Engineer: The target is IscA from Bacillaceae, an iron-binding protein involved in Fe-S cluster assembly.

Target sequence: MNITVTETAIATLKNLLAKDETKQSVYVYLAGVGCGGGGTASYSLAPVEQKEGENTIEMDGITFIYDNLMLKHTKNILIDYKPSAYGTEIWLQNFMIKDVK

The starting minibinder, 92 residues long: SIVVFDVDLAKLGVDVDDDEDEETSVVLPVKDDNGKKRIINVLIEKRGKTIRATANLIIGPDRPHGQAIPLEDQEIVLDGDILHIKAKLPPN

Where is the site?

Analyst: It spans the target's strands around Y29, A31 and S42, its loops carrying T40, K51 and Y86, and its helical L92 and Q93. None of these binders has been made or assayed, so structures and outcomes alike are computed. Each mutant is built on the running best and compared with it, and residues are the binder's unless I assign them to the target.

Engineer: What does H65E do?

Analyst: It ranks about the same. H65, on strand 5, only grazes target Y27, and glutamate finds no lasting partner, so little seems to be lost.

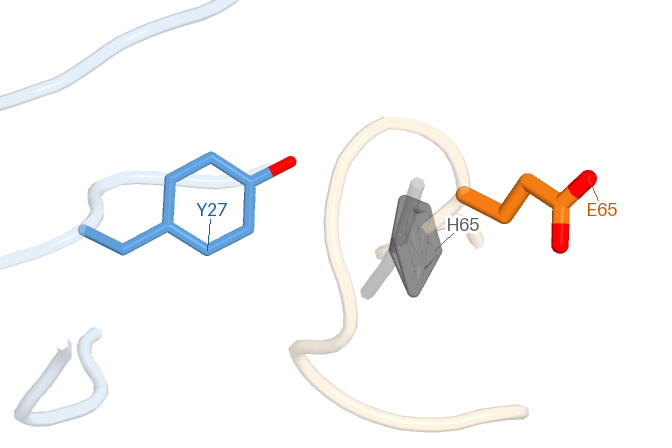
H65E beside target Y27, with the old side chain gray, the new one orange and target residues blue. The close-ups each come from a single predicted structure, whose polar contacts are dashed; the text counts only contacts that most of the models share.

Engineer: And L43F with I58E?

Analyst: Computed binding goes down. On strand 3, F43 trades target A41 for G34. On strand 4, E58 hydrogen-bonds to target Y29 but leaves target A31. Hydrogen bonds to target T40 and C35 also disappear. Either the bulky ring or a charge on a nonpolar patch could be responsible.

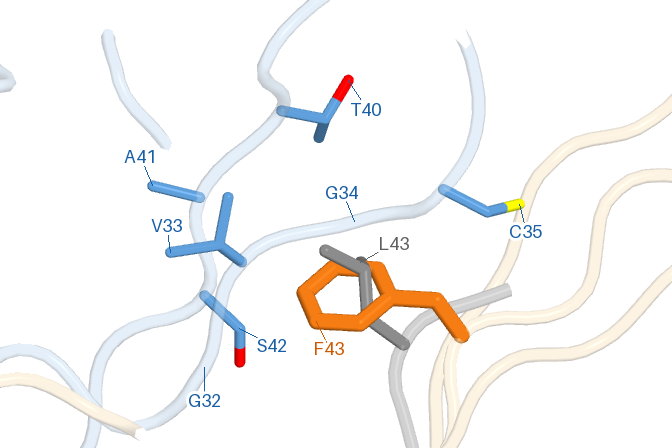
L43F among target G32 to C35 and T40 to S42.

Engineer: What about L43M alone?

Analyst: The ranking holds level. Methionine keeps leucine's contacts and also reaches target G32, G34 and S42, but the hydrogen bonds from E45 and T54 are lost, perhaps cancelling the broader packing.

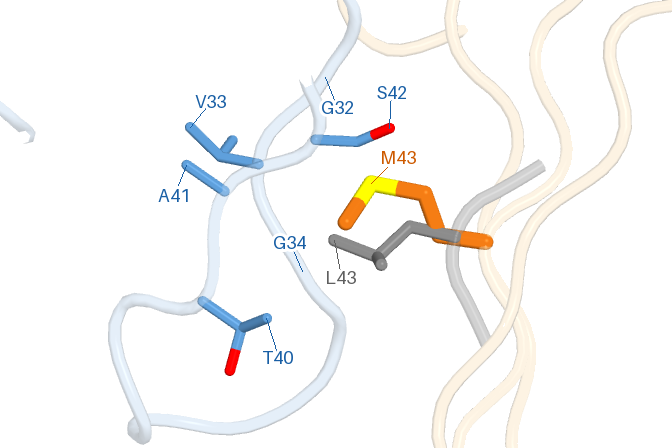
L43M with target G32 to G34 and T40 to S42.

Engineer: How do L12K and P61A fare?

Analyst: Predicted binding is essentially unchanged. Both sit in loops. K12 lies against target Y86 as leucine does, presumably through its hydrocarbon stem, while A61 gives up an apparently dispensable contact with target A46.

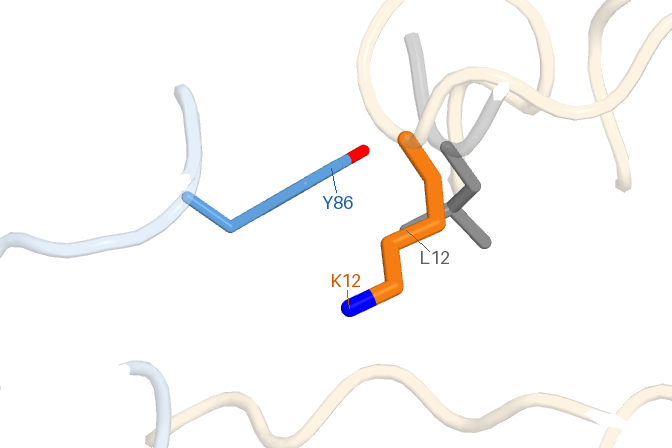
L12K next to target Y86.

Engineer: What happens with D8Y and E45L?

Analyst: This mutant ranks far worse. Beforehand, the backbone of D8 on strand 1 hydrogen-bonds to target Y86, and E45 on strand 3 to target T40. The mutant cannot be placed reliably, so its contacts offer no explanation.

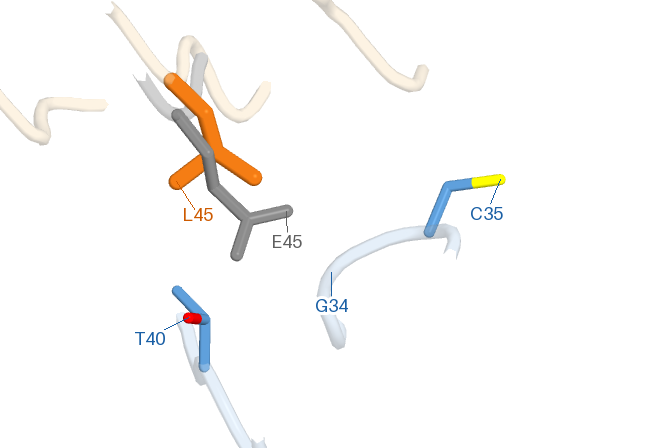
E45L near target G34, C35 and T40.

Engineer: And T54I with A68Q?

Analyst: Computed binding falls sharply. T54 on strand 4 rests on target G34 and hydrogen-bonds to the backbone of target C35, while loop residue A68 meets target A31. Larger side chains may not fit, but the mutant's pose is too uncertain to tell.

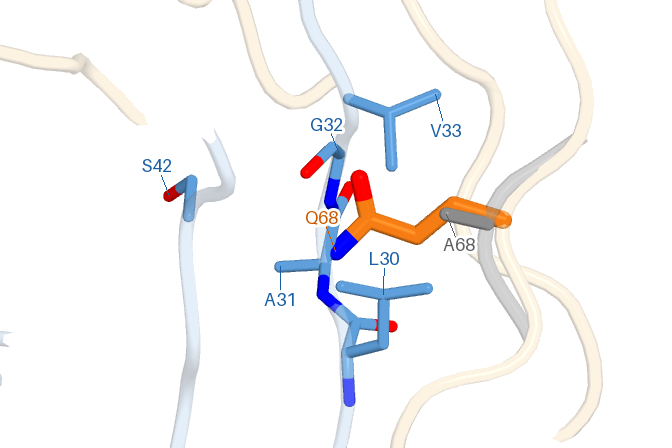
A68Q, laid onto the earlier design's pose, near target L30 to V33 and S42.

Engineer: What about V27Q with H65R?

Analyst: The pair is predicted to stabilize the complex greatly, and replaces the start as the running best. Like valine, Q27 on strand 2 contacts target L92 and bonds through its backbone to target Q93. It adds hydrogen bonds to target Y29 and S44, plus a backbone pairing with target L92. Its longer, polar side chain plausibly suits those hydroxyl groups. R65 only brushes target Y29 and L30, though this mutant cannot apportion the credit.

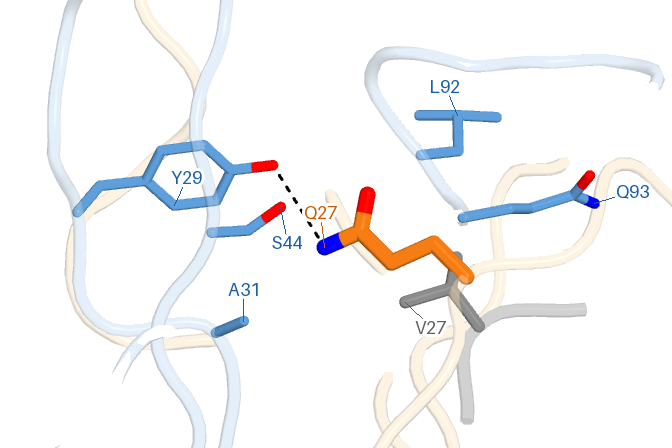
V27Q among target Y29, A31, S44, L92 and Q93.

Engineer: What does K86R do?

Analyst: It ranks better and is carried forward. Neither residue at this strand 7 position steadily touches the target. V26 regains a contact with target Y86, but the contacts give no direct explanation.

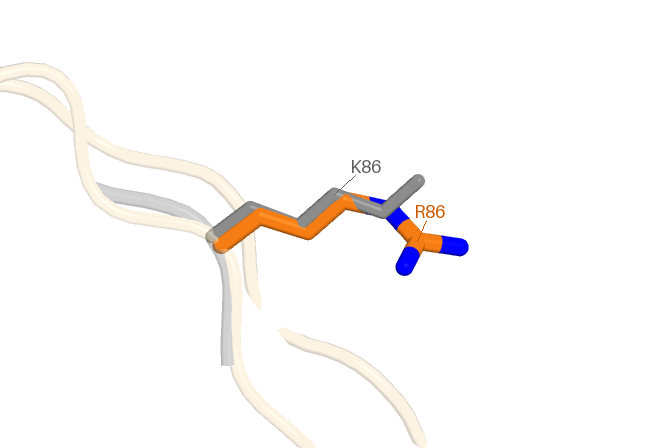
K86R, with no target residue close enough to draw.

Engineer: How about E45T and D62A?

Analyst: They are predicted to impair binding severely. T45 still touches target T40 but loses the hydrogen bond, and loop residue A62 cannot keep the aspartate's salt bridge to target K51. Q27 also loses its bonds to target Y29 and L92. Either acid could matter.

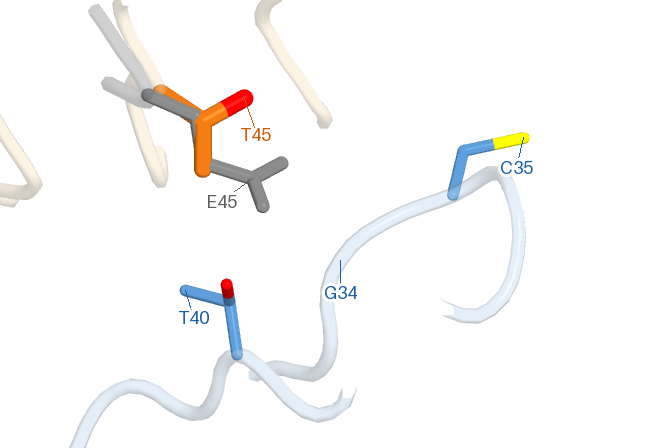
E45T near target G34, C35 and T40.

Engineer: And P29V with I51V?

Analyst: That ranks worse. Position 29 on strand 2 stops touching target E89, and nearby Q27 loses its backbone pairing, so proline may hold the strand in shape. Position 51 on strand 4 stays off the interface, but could act indirectly.

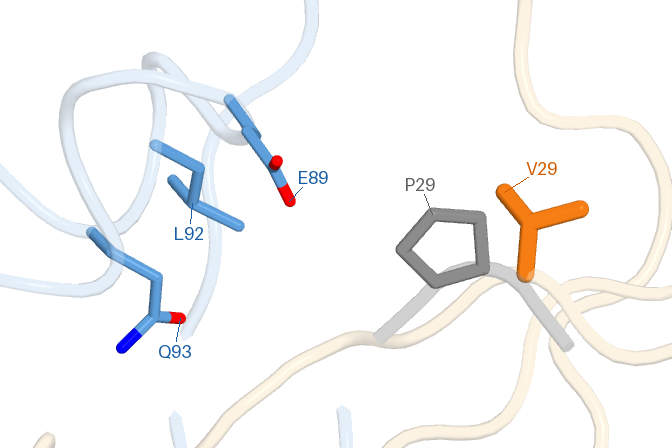
P29V with target E89, L92 and Q93.

Engineer: What comes of L12V and D62L?

Analyst: Computed binding goes down steeply. V12 leaves target Y86 and makes a backbone hydrogen bond to target K82. L62 exchanges the salt bridge for contact with target Y27. Both mutants lacking D62 suffer, suggesting its charge is useful, although neither isolates it.

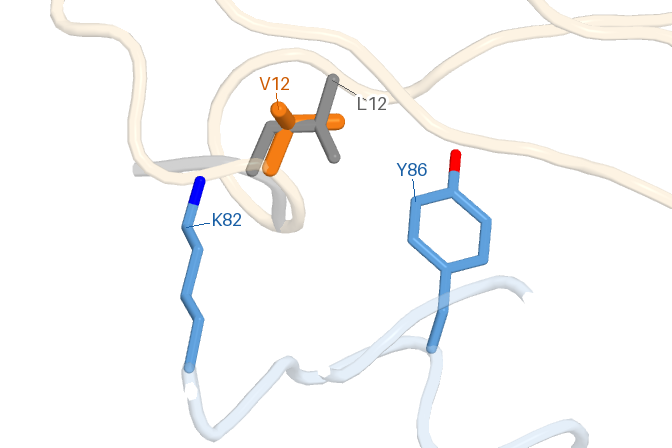
L12V with target K82 and Y86.

Engineer: What about D8G?

Analyst: It is predicted to destabilize the complex strongly. The backbone bond to target Y86 survives, yet S25 loses its hydrogen bond to target S42, and Q27 those to target Y29 and L92. Glycine's flexibility may loosen the sheet that presents these residues. The earlier tyrosine mutant also ranks poorly, so merely having a side chain here may not suffice.

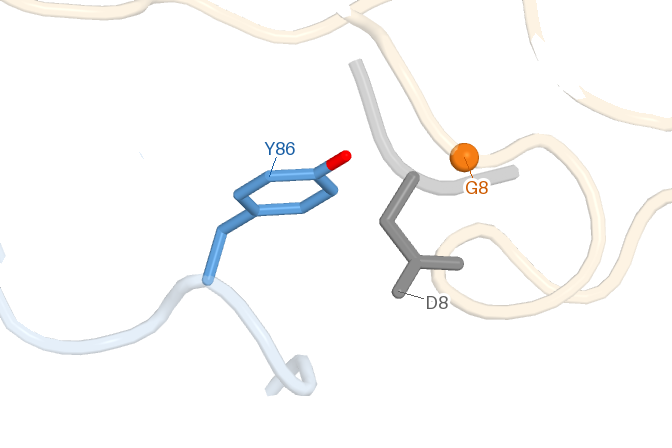
D8G beside target Y86.

Engineer: And Q27L with L43S?

Analyst: The mutant ranks far worse. L27 fits against target S44 and L92 but has no amide for hydrogen bonding. S43 abandons leucine's packing on target V33, T40 and S42, and neighbouring N41 and E45 lose their hydrogen bonds. Polar and nonpolar character both look misplaced, though their effects cannot be separated.

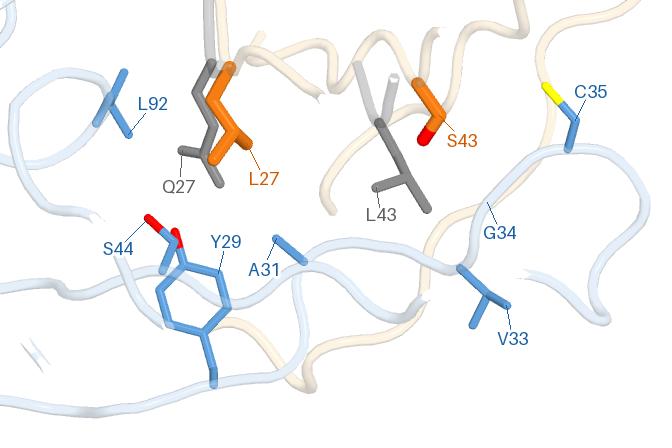
Q27L and L43S with target Y29, V33, G34, C35, S44 and L92.

Engineer: What does R65Q do?

Analyst: Predicted binding drops. Both residues just skim target Y29 and L30, so contacts do not account for it. Arginine's charge or reach may help, although the earlier glutamate is no worse than histidine.

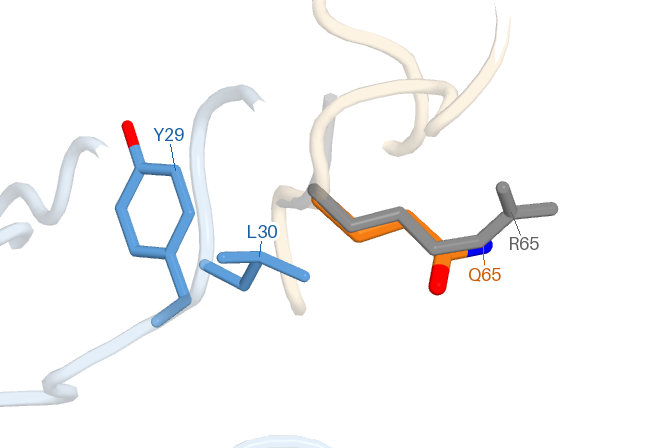
R65Q near target Y29 and L30.

Engineer: How do N34Q and L71A fare?

Analyst: Computed binding goes up, and both join the running best. Neither loop position has a lasting target contact before or after. T54 recovers its bond to target C35, while I58 leaves target Y29. The benefit is presumably indirect and cannot be assigned to either substitution.

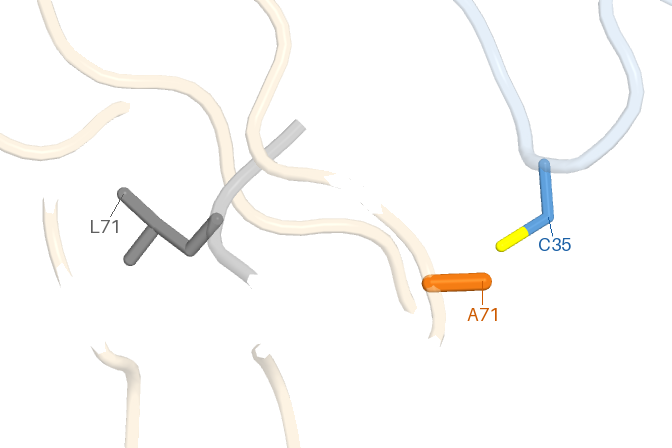
L71A near target C35, with the old binder laid onto the new pose.

Engineer: What about E23L with L28V?

Analyst: They rank about even with the running best, which stays. On strand 2, L23 keeps touching target T40 but loses a backbone bond to target K98, and the shorter V28 scarcely reaches target Y86. These contacts seem to allow some slack.

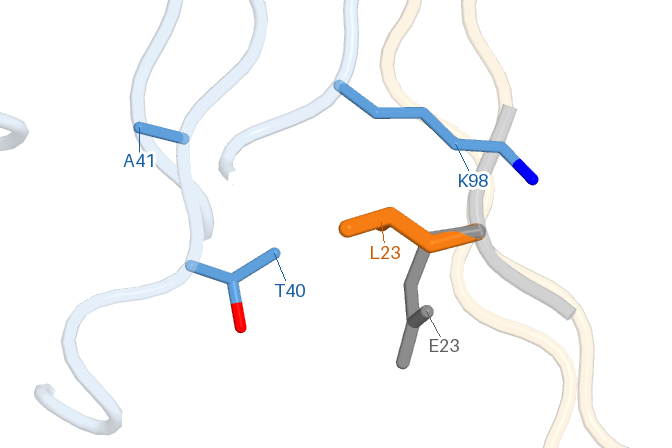
E23L with target T40, A41 and K98.

Engineer: And I39V?

Analyst: Computed binding hardly moves, so isoleucine remains. Both side chains reach from strand 3 to target L92, suggesting the extra carbon adds little.

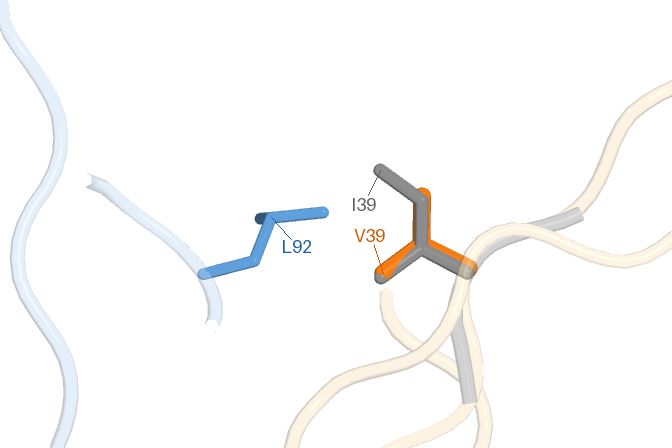
I39V beside target L92.

Engineer: What happens with L12Q and T54I?

Analyst: They are predicted to impair binding greatly. Q12 stays against target Y86 and adds a hydrogen bond to it. I54 touches target G34 and C35 but lacks the hydroxyl to bond with that backbone, and Q27 and I39 lose their packing on target L92. Both mutants containing T54I rank far worse, which casts suspicion on it without isolating it.

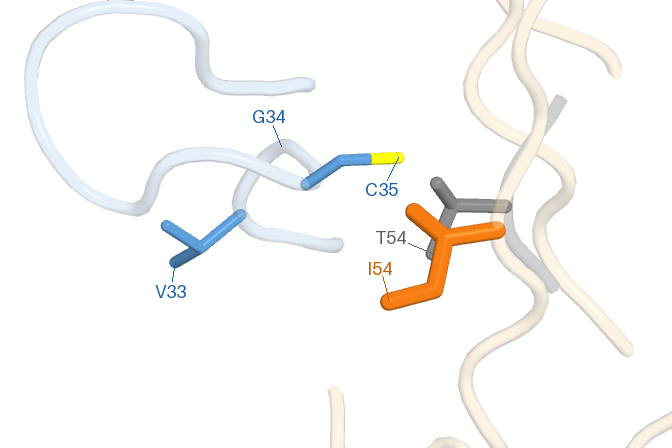
T54I with target V33, G34 and C35.

Engineer: Which design is best overall?

Analyst: The one carrying V27Q, N34Q, H65R, L71A and K86R, which ranks far better than the start and has a confidently predicted interface.

Its sequence: SIVVFDVDLAKLGVDVDDDEDEETSVQLPVKDDQGKKRIINVLIEKRGKTIRATANLIIGPDRPRGQAIPAEDQEIVLDGDILHIRAKLPPN

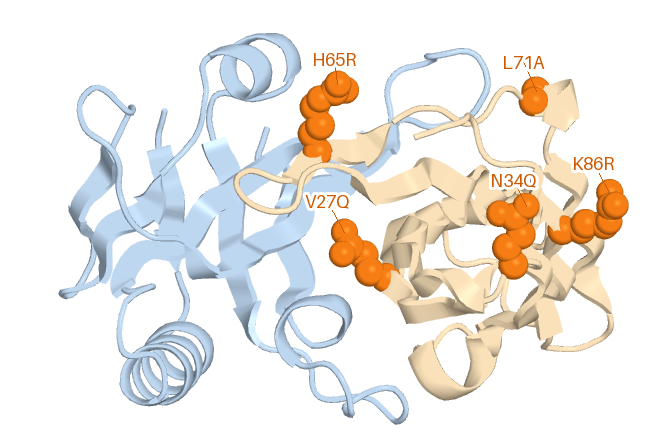
The final complex, with the target pale blue, the binder pale orange and side chains that differ from the start as orange spheres.

Engineer: What does this target want from a binder?

Analyst: The predictions favor a sheet that combines hydrogen bonding with moderate nonpolar packing. Glutamine at 27 reaches target Y29 and S44, glutamate at 45 meets target T40, threonine at 54 bonds to the backbone of target C35, and aspartate at 62 pairs with target K51. Leucine or methionine at 43 covers target V33, isoleucine at 58 covers target A31, isoleucine or valine at 39 meets target L92, and leucine or lysine at 12 lies on target Y86. Much of this rests on paired substitutions.

They also favor keeping D8, P29 and the arginines at 65 and 86, even though those arginines make little or no contact. They argue against glycine at 8 and, more tentatively, against aromatic or small polar residues at 43, an acid at 58, and nonpolar replacements at 27, 45, 54 or 62.